Engineer: The target is phosphatidyl-N-methylethanolamine N-methyltransferase from Coccomyxa, and the binder is a nanobody. Residues are numbered sequentially along each chain.
Target sequence: MAAVDATTVASLTAPHLMYALIWFLPGLWKRAFSKPVKAFKVAATIGKALQFSAVMGWYVVKSREQGLKLDLLKVTWLQWGLFFGLVFLGQVLNIAVYQTLSTNGVYYGAKLGKKVAWKHGFPFNAVSHPQYLGAVLTIWGLTSLLWDVSPPGLTTLALYWSLLYAITAFWEQFL
Starting binder, our first template: EVQLVESGGGLVQAGGSLRLSCVASGIDISLRNFAWYRQPPGNERDWVATIKIGSTQYADSVKGRFTVSRDNAKNTLYLQMNSLEPEDTATYYCWDETFVIWGQGTLVTVSS

A model of the two together, with the target as the first chain:
Amino acid sequence: MAAVDATTVASLTAPHLMYALIWFLPGLWKRAFSKPVKAFKVAATIGKALQFSAVMGWYVVKSREQGLKLDLLKVTWLQWGLFFGLVFLGQVLNIAVYQTLSTNGVYYGAKLGKKVAWKHGFPFNAVSHPQYLGAVLTIWGLTSLLWDVSPPGLTTLALYWSLLYAITAFWEQFL
Amino acid sequence: EVQLVESGGGLVQAGGSLRLSCVASGIDISLRNFAWYRQPPGNERDWVATIKIGSTQYADSVKGRFTVSRDNAKNTLYLQMNSLEPEDTATYYCWDETFVIWGQGTLVTVSS
């Protein structure tokens, strides 16, 4: 495919397969690691870095192939506003989840044998999966920033990445 | 079902002009990103132009000669090709970014 390649898609998908493994088979994860919540935190951080690196690498390669340069003068005030607004809201949701549930709650502690104090206040009184909504908002904030300076396929990747979070939220909610 | 159908290709002399059309069905083009690609004989598909909400982008090899546009009422994308060169000989494809859909292509041959 001229715009989107299998390696980038696989790199976006792999961390969500890991989330599924831990969600559905926590015993395997606990048998593999003496500190399973810390191991998940480290693996999730590496997975997020992989995802952003893969999309950035895709951006660099495709921009070079097409003679496109990052030109911040093409970024409109509306795009800057969307970028900062969506990223700010996304980070507010992420911070609120950590303050409400701590590290153990964020990284499936209840599934991995840790006590997690479940709470019903903000952000959970507003949305059911605030950390994943925060991630999706950040993805679209970046997409808005790069709207006029990206190769074709950025919207495809943003939609797919958002779908991965939606699928992850779905199984956590219902399975 | 979403479909893209290109037309308007043909044989043209160097220096001539053609306008390619891409008629979309099953999808509204007005708020979506589309691209034109071309595949020269024996070569891979190359990016030509992109039309986005509020902007257009062009490959350096066609800039100033090609213009991409859309007619929302006809649900049709256009590629106006002026000052054609033999190096522009290719099968031209339109492409939808949202669903990753290709048209079947239209052949443009530019003779010297």
Every complex here is a computer model, and every effect on binding is a prediction made from such models, not a laboratory measurement.

Engineer: The first variant puts histidine in place of Gly54, in CDR2. What does that do?

Analyst: The modelled interface improves, so this variant becomes the template. Gly54 makes no lasting contact with the target. His54 packs against the target's Thr76 and Asp148 and hydrogen-bonds to Asp148 through both its side chain and its backbone. The likely reason is simple: glycine has no side chain to offer, while histidine brings a polar ring.

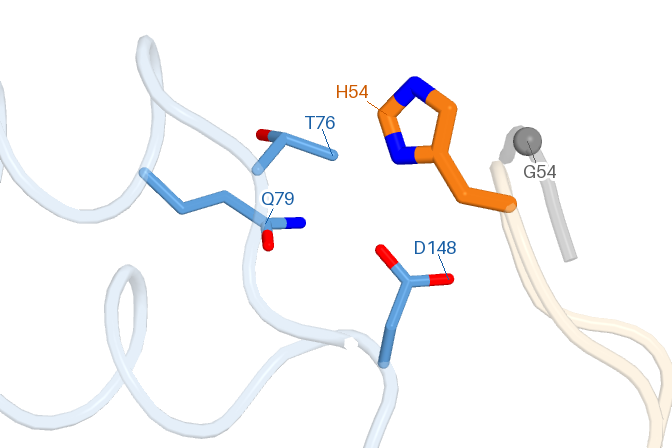
Histidine in place of Gly54, with the old side chain in gray, the new one in orange and the target's Thr76, Gln79 and Asp148 in blue. Throughout, dashed lines are the polar contacts of just the one model drawn; some don't hold up in repeat predictions, and the text doesn't count them.

Engineer: Next, in CDR3, tyrosine in place of Glu97. How does it compare?

Analyst: It scores far below the template in the predictions, so the template stays. Glu97 is busy: its side chain hydrogen-bonds to Thr155 and to the backbone of Gly153, Leu154 and Thr155, its backbone bonds to Thr156, and it packs on Pro152, Gly153 and Thr155. With Tyr97 the model finds no dependable placement. Tyrosine probably fails to replace what a compact, negatively charged side chain does here.

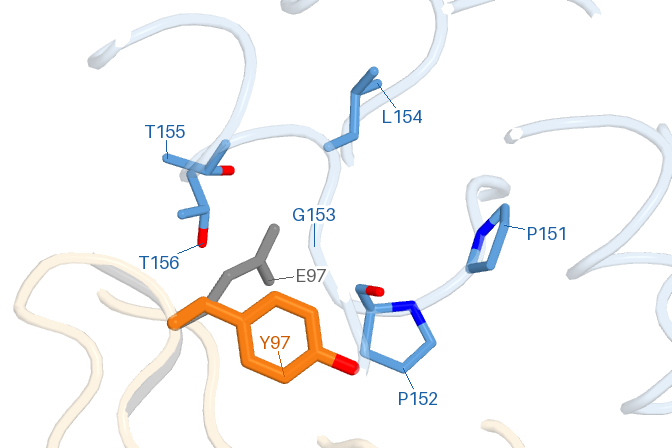
Tyrosine in place of Glu97, laid onto the earlier design's pose, with the target's Pro151, Pro152, Gly153, Leu154, Thr155 and Thr156.

Engineer: Now three edits together: lysine in place of Arg32 in CDR1, and in CDR2 leucine in place of His54 and alanine in place of Ser55.

Analyst: Together they are expected to hurt badly, and none is kept. Arg32 has no lasting target contact to lose, but His54 and Ser55 both hydrogen-bond to the target's Asp148. Leucine and alanine side chains cannot form such bonds, which may be why the modelled binding mode dissolves. The share owed to each edit is unknown from this variant.

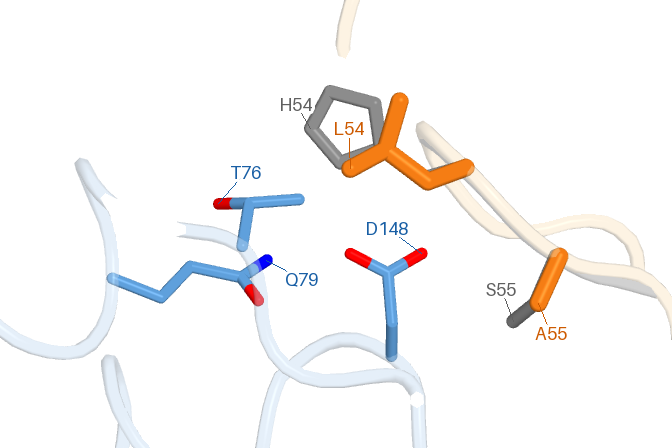
Leucine in place of His54 and alanine in place of Ser55, laid onto the earlier design's pose, with the target's Thr76, Gln79 and Asp148.

Engineer: Another triple: phenylalanine in place of Leu31, arginine in place of Lys52, and glycine in place of His54. Where does it land?

Analyst: Level with the template, so nothing is carried forward. Gly54 gives up the histidine's contacts with Thr76 and Asp148. Arg52 keeps the lysine's hydrogen bonds to Ser150 and to the backbone of Trp147 and Ser150, and adds one to the backbone of Pro151. Leu31 only grazes Trp147, and Phe31 has no steady contact. Perhaps the gains at 52 offset the losses at 54.

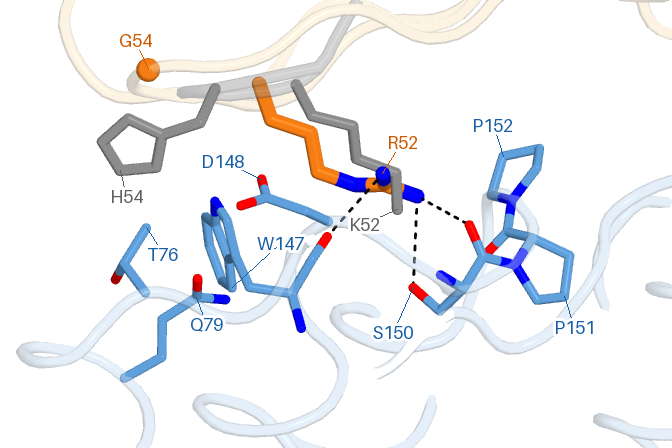
Arginine in place of Lys52 and glycine in place of His54, with the target's Thr76, Gln79, Trp147, Asp148, Ser150, Pro151 and Pro152.

Engineer: What about tryptophan in place of Leu31, isoleucine in place of Thr50 and lysine in place of Thr98?

Analyst: The modelled interface deteriorates severely, and the template stands. Leu31 and Thr50 each have only a marginal contact, with Trp147 and Pro152 respectively. Thr98, in CDR3, packs on the target's Leu159, and a charged lysine is a doubtful partner for that greasy residue. Still, the pose is lost as a whole, and the blame cannot be divided.

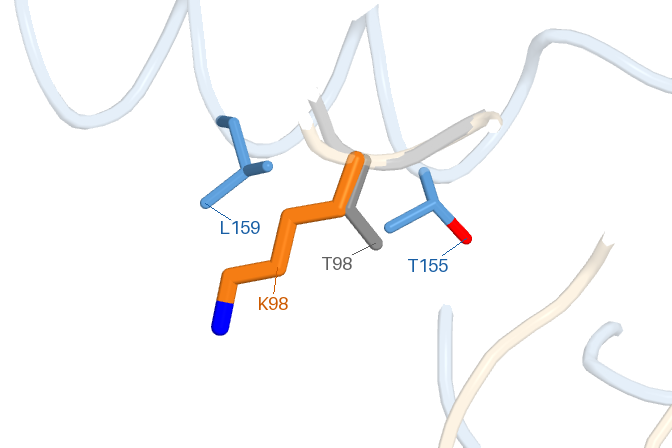
Lysine in place of Thr98, laid onto the earlier design's pose, with the target's Thr155 and Leu159.

Engineer: Then alanine in place of Ser55, proline in place of Glu97 and serine in place of Thr98.

Analyst: This variant is also predicted to be far worse, and it is dropped. The edits put at risk Ser55's hydrogen bonds to Asp148, Glu97's network along Gly153 to Thr156, and Thr98's packing on Leu159. Proline's side chain cannot hydrogen-bond as glutamate's does, a plausible cause, though three simultaneous edits leave it unproven.

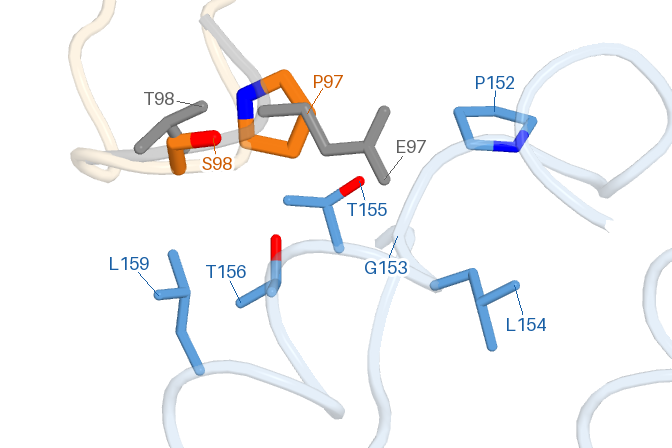
Proline in place of Glu97 and serine in place of Thr98, laid onto the earlier design's pose, with the target's Pro152, Gly153, Leu154, Thr155, Thr156 and Leu159.

Engineer: Lysine in place of Leu31, glutamine in place of His54, arginine in place of Val100?

Analyst: Expected to hurt a great deal; the template is unchanged. Val100, in CDR3, packs on Thr156, and arginine there is much larger and charged. Lys31 also brings a charge to a spot where leucine just brushes Trp147. Either could upset the fit, as could losing His54, but the model offers no reliable pose from which to judge.

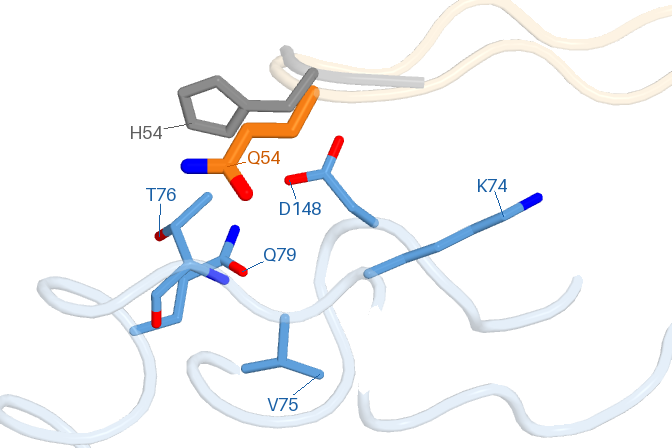
Glutamine in place of His54, laid onto the earlier design's pose, with the target's Lys74, Val75, Thr76, Gln79 and Asp148.

Engineer: A single edit now: arginine in place of His54.

Analyst: It scores below the template, plainly though not drastically, and is not adopted. On paper Arg54 looks rich: a salt bridge with Asp148, a hydrogen bond to Gln79 and another to the backbone of Lys74. But the packing on Thr76 goes, and the neighbouring Ile53 and Ser55 lose their backbone hydrogen bonds to Asp148. The contacts alone don't settle why the balance is negative.

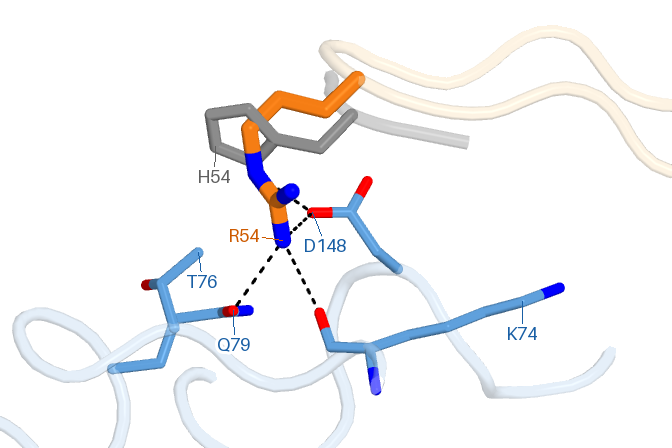
Arginine in place of His54, with the target's Lys74, Thr76, Gln79 and Asp148.

Engineer: And leucine in place of His54, on its own?

Analyst: The modelled interface collapses, so His54 remains. Leucine is nonpolar and cannot supply the side-chain hydrogen bond to Asp148, which probably contributes. This also sheds light on the earlier triple containing Leu54: that edit alone is enough to predict a large loss.

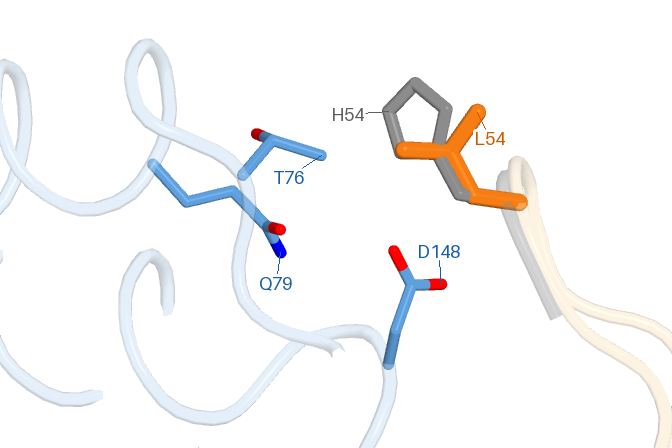
Leucine in place of His54, with the target's Thr76, Gln79 and Asp148.

Engineer: Phenylalanine in place of Leu31, valine in place of Asn33 and glutamine in place of His54, all at once?

Analyst: No real change is predicted, and the template is kept. Asn33, in CDR1, hydrogen-bonds to and packs on Trp147; Val33 does neither. Gln54 retains only the backbone hydrogen bond to Asp148, and Thr98 loses its packing on Leu159. So many lost contacts would suggest a decline, and the contacts don't explain why none appears.

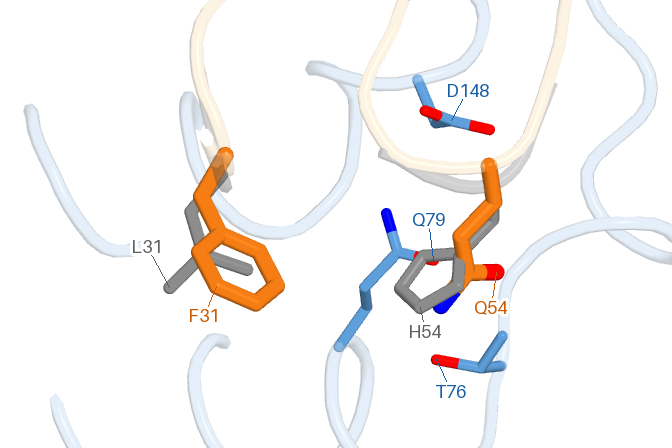
Glutamine in place of His54 and phenylalanine in place of Leu31, with the target's Thr76, Gln79 and Asp148.

Engineer: Next, threonine in place of Asn33, glutamine in place of Ile53 and arginine in place of Ser55.

Analyst: The trio is expected to help, and all three edits enter the template. Gln53 still packs on Trp147 and adds a side-chain hydrogen bond to it, something isoleucine cannot do. Arg55 trades the serine's bonds to Asp148 for packing on Lys74 and Asp148 and a hydrogen bond to the backbone of Lys74. Thr33 has little contact. Gln53 may be the helpful part, but nothing isolates it.

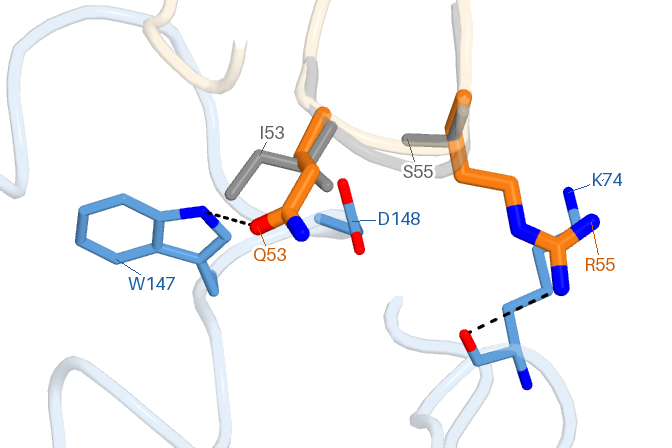
Glutamine in place of Ile53 and arginine in place of Ser55, with the target's Lys74, Trp147 and Asp148.

Engineer: On that template, methionine in place of Leu31?

Analyst: About even, so leucine stays. Both side chains are nonpolar, of similar size, and merely skim Trp147, which fits the flat result. Elsewhere, the binder's Arg45 stops packing on the target's Met1, with no evident cost.

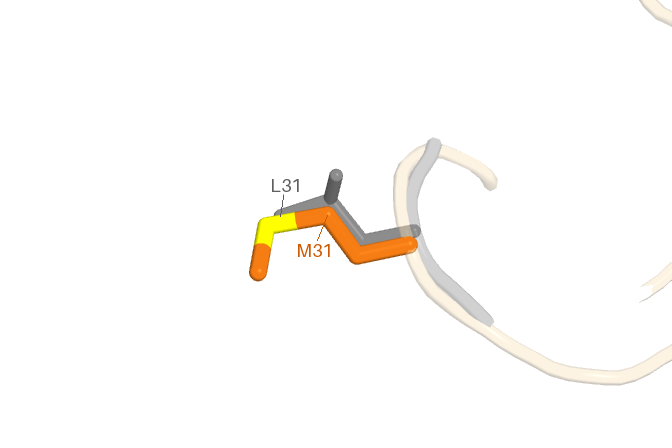
Methionine in place of Leu31, where no target residue is close enough to be drawn.

Engineer: Proline in place of Glu97, this time alone?

Analyst: The prediction is far worse, and Glu97 is retained. It still holds hydrogen bonds to Thr155, Thr156 and the backbone of Gly153 to Thr155, and with Pro97 no trustworthy pose remains. Losing the acidic side chain is again the likely problem. On this newer template, at least, the single edit suffices to undo the interface, so it could account for the earlier triple's failure.

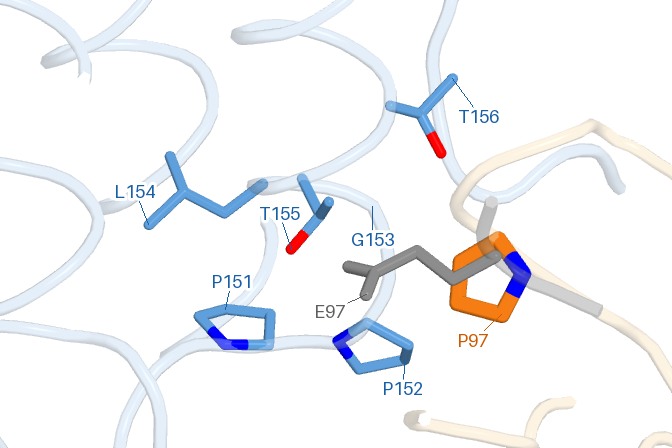
Proline in place of Glu97, laid onto the earlier design's pose, with the target's Pro151, Pro152, Gly153, Leu154, Thr155 and Thr156.

Engineer: Serine in place of Arg55, leucine in place of Thr98 and alanine in place of Val100?

Analyst: The modelled interface improves, and this variant becomes the template. Leu98 packs on Thr155 and Leu159, where Thr98 was barely in touch; a larger nonpolar side chain plausibly suits Leu159. Ser55, the starting residue, regains hydrogen bonds to Asp148. Ala100 keeps only slight contact with Thr156, and Gln53's side chain lets go of Trp147. Credit belongs to the set.

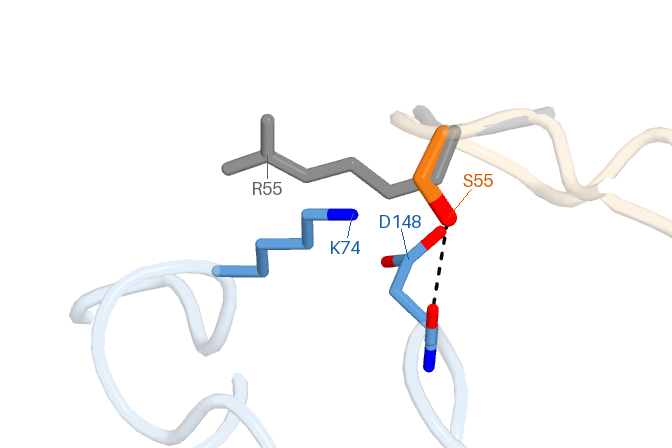
Serine in place of Arg55, with the target's Lys74 and Asp148.

Engineer: Leucine in place of Phe99, also in CDR3?

Analyst: It scores neither clearly above nor below, so phenylalanine stays. Phe99 packs on Leu159, while the smaller Leu99 only just reaches it. That contact seems to matter little to the prediction.

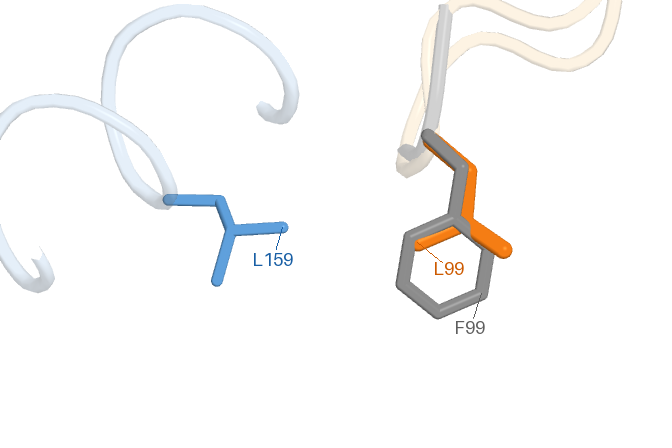
Leucine in place of Phe99, with the target's Leu159.

Engineer: And phenylalanine in place of Leu31, glutamine in place of Lys52 and methionine in place of His54?

Analyst: Expected to hurt, by a clear but not extreme margin, so none is taken up. Gln52 loses the bond to Ser150's side chain, though it keeps those to the backbone of Trp147 and Ser150. Met54 gives up the side-chain hydrogen bond to Asp148 and the packing on Thr76, and Phe31 loses a backbone bond to Trp147. Fewer polar contacts may explain the drop, without showing which edit matters most.

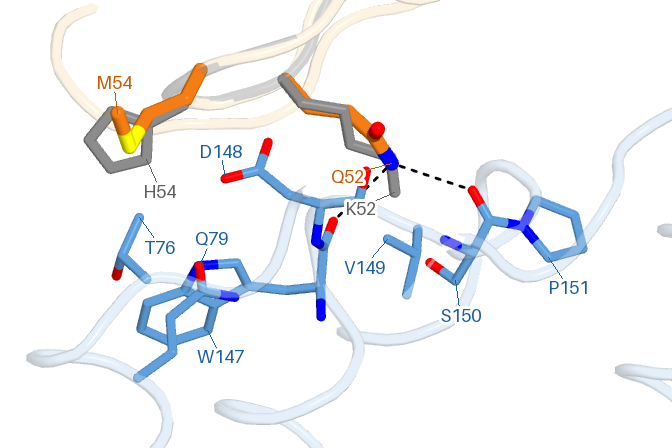
Glutamine in place of Lys52 and methionine in place of His54, with the target's Thr76, Gln79, Trp147, Asp148, Val149, Ser150 and Pro151.

Engineer: Which design finishes best, then?

Analyst: The template that entered that last comparison. It carries Thr33, Gln53, His54, Leu98 and Ala100, and is predicted to be far better than the starting binder.
Best design: EVQLVESGGGLVQAGGSLRLSCVASGIDISLRTFAWYRQPPGNERDWVATIKQHSTQYADSVKGRFTVSRDNAKNTLYLQMNSLEPEDTATYYCWDELFAIWGQGTLVTVSS

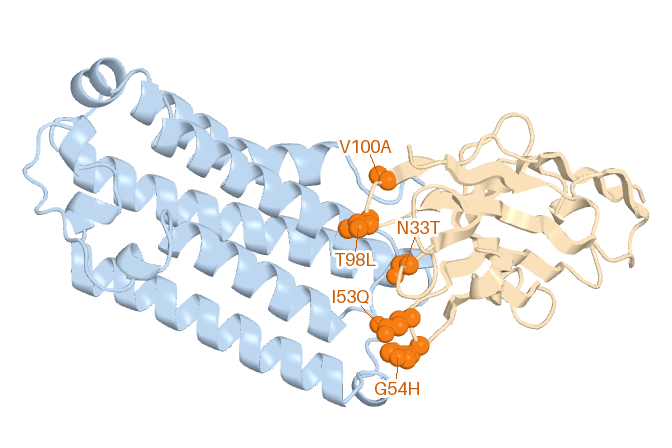
The whole final complex, with the target in pale blue, the binder in pale orange and the side chains that differ from the start as orange spheres.

Engineer: What does this target want from a binder?

Analyst: The predictions favor a polar CDR2 and an acidic anchor in CDR3, both gripping the target's loop from Trp147 to Gly153 and the start of the helix after it. Glu97 is the firmest lesson: tyrosine and proline each fail alone. At 54, histidine is favored over glycine, arginine and especially leucine in single edits, although glycine and glutamine each hold level in one combination.

The rest is less certain. Lys52 suits the stretch from Trp147 to Ser150; arginine appears tolerable, glutamine doubtful. Position 55 accepts serine or arginine within improving sets, while alanine appears only in failures that other edits could explain. Glutamine at 53 and a nonpolar leucine at 98, facing Leu159, also come from improving sets. Positions 31 and 99 tolerate methionine and leucine respectively, with little change. Avoid replacing Glu97 or placing leucine at 54, and be wary of new positive charge at 31, 98 or 100, which appears only in failed combinations.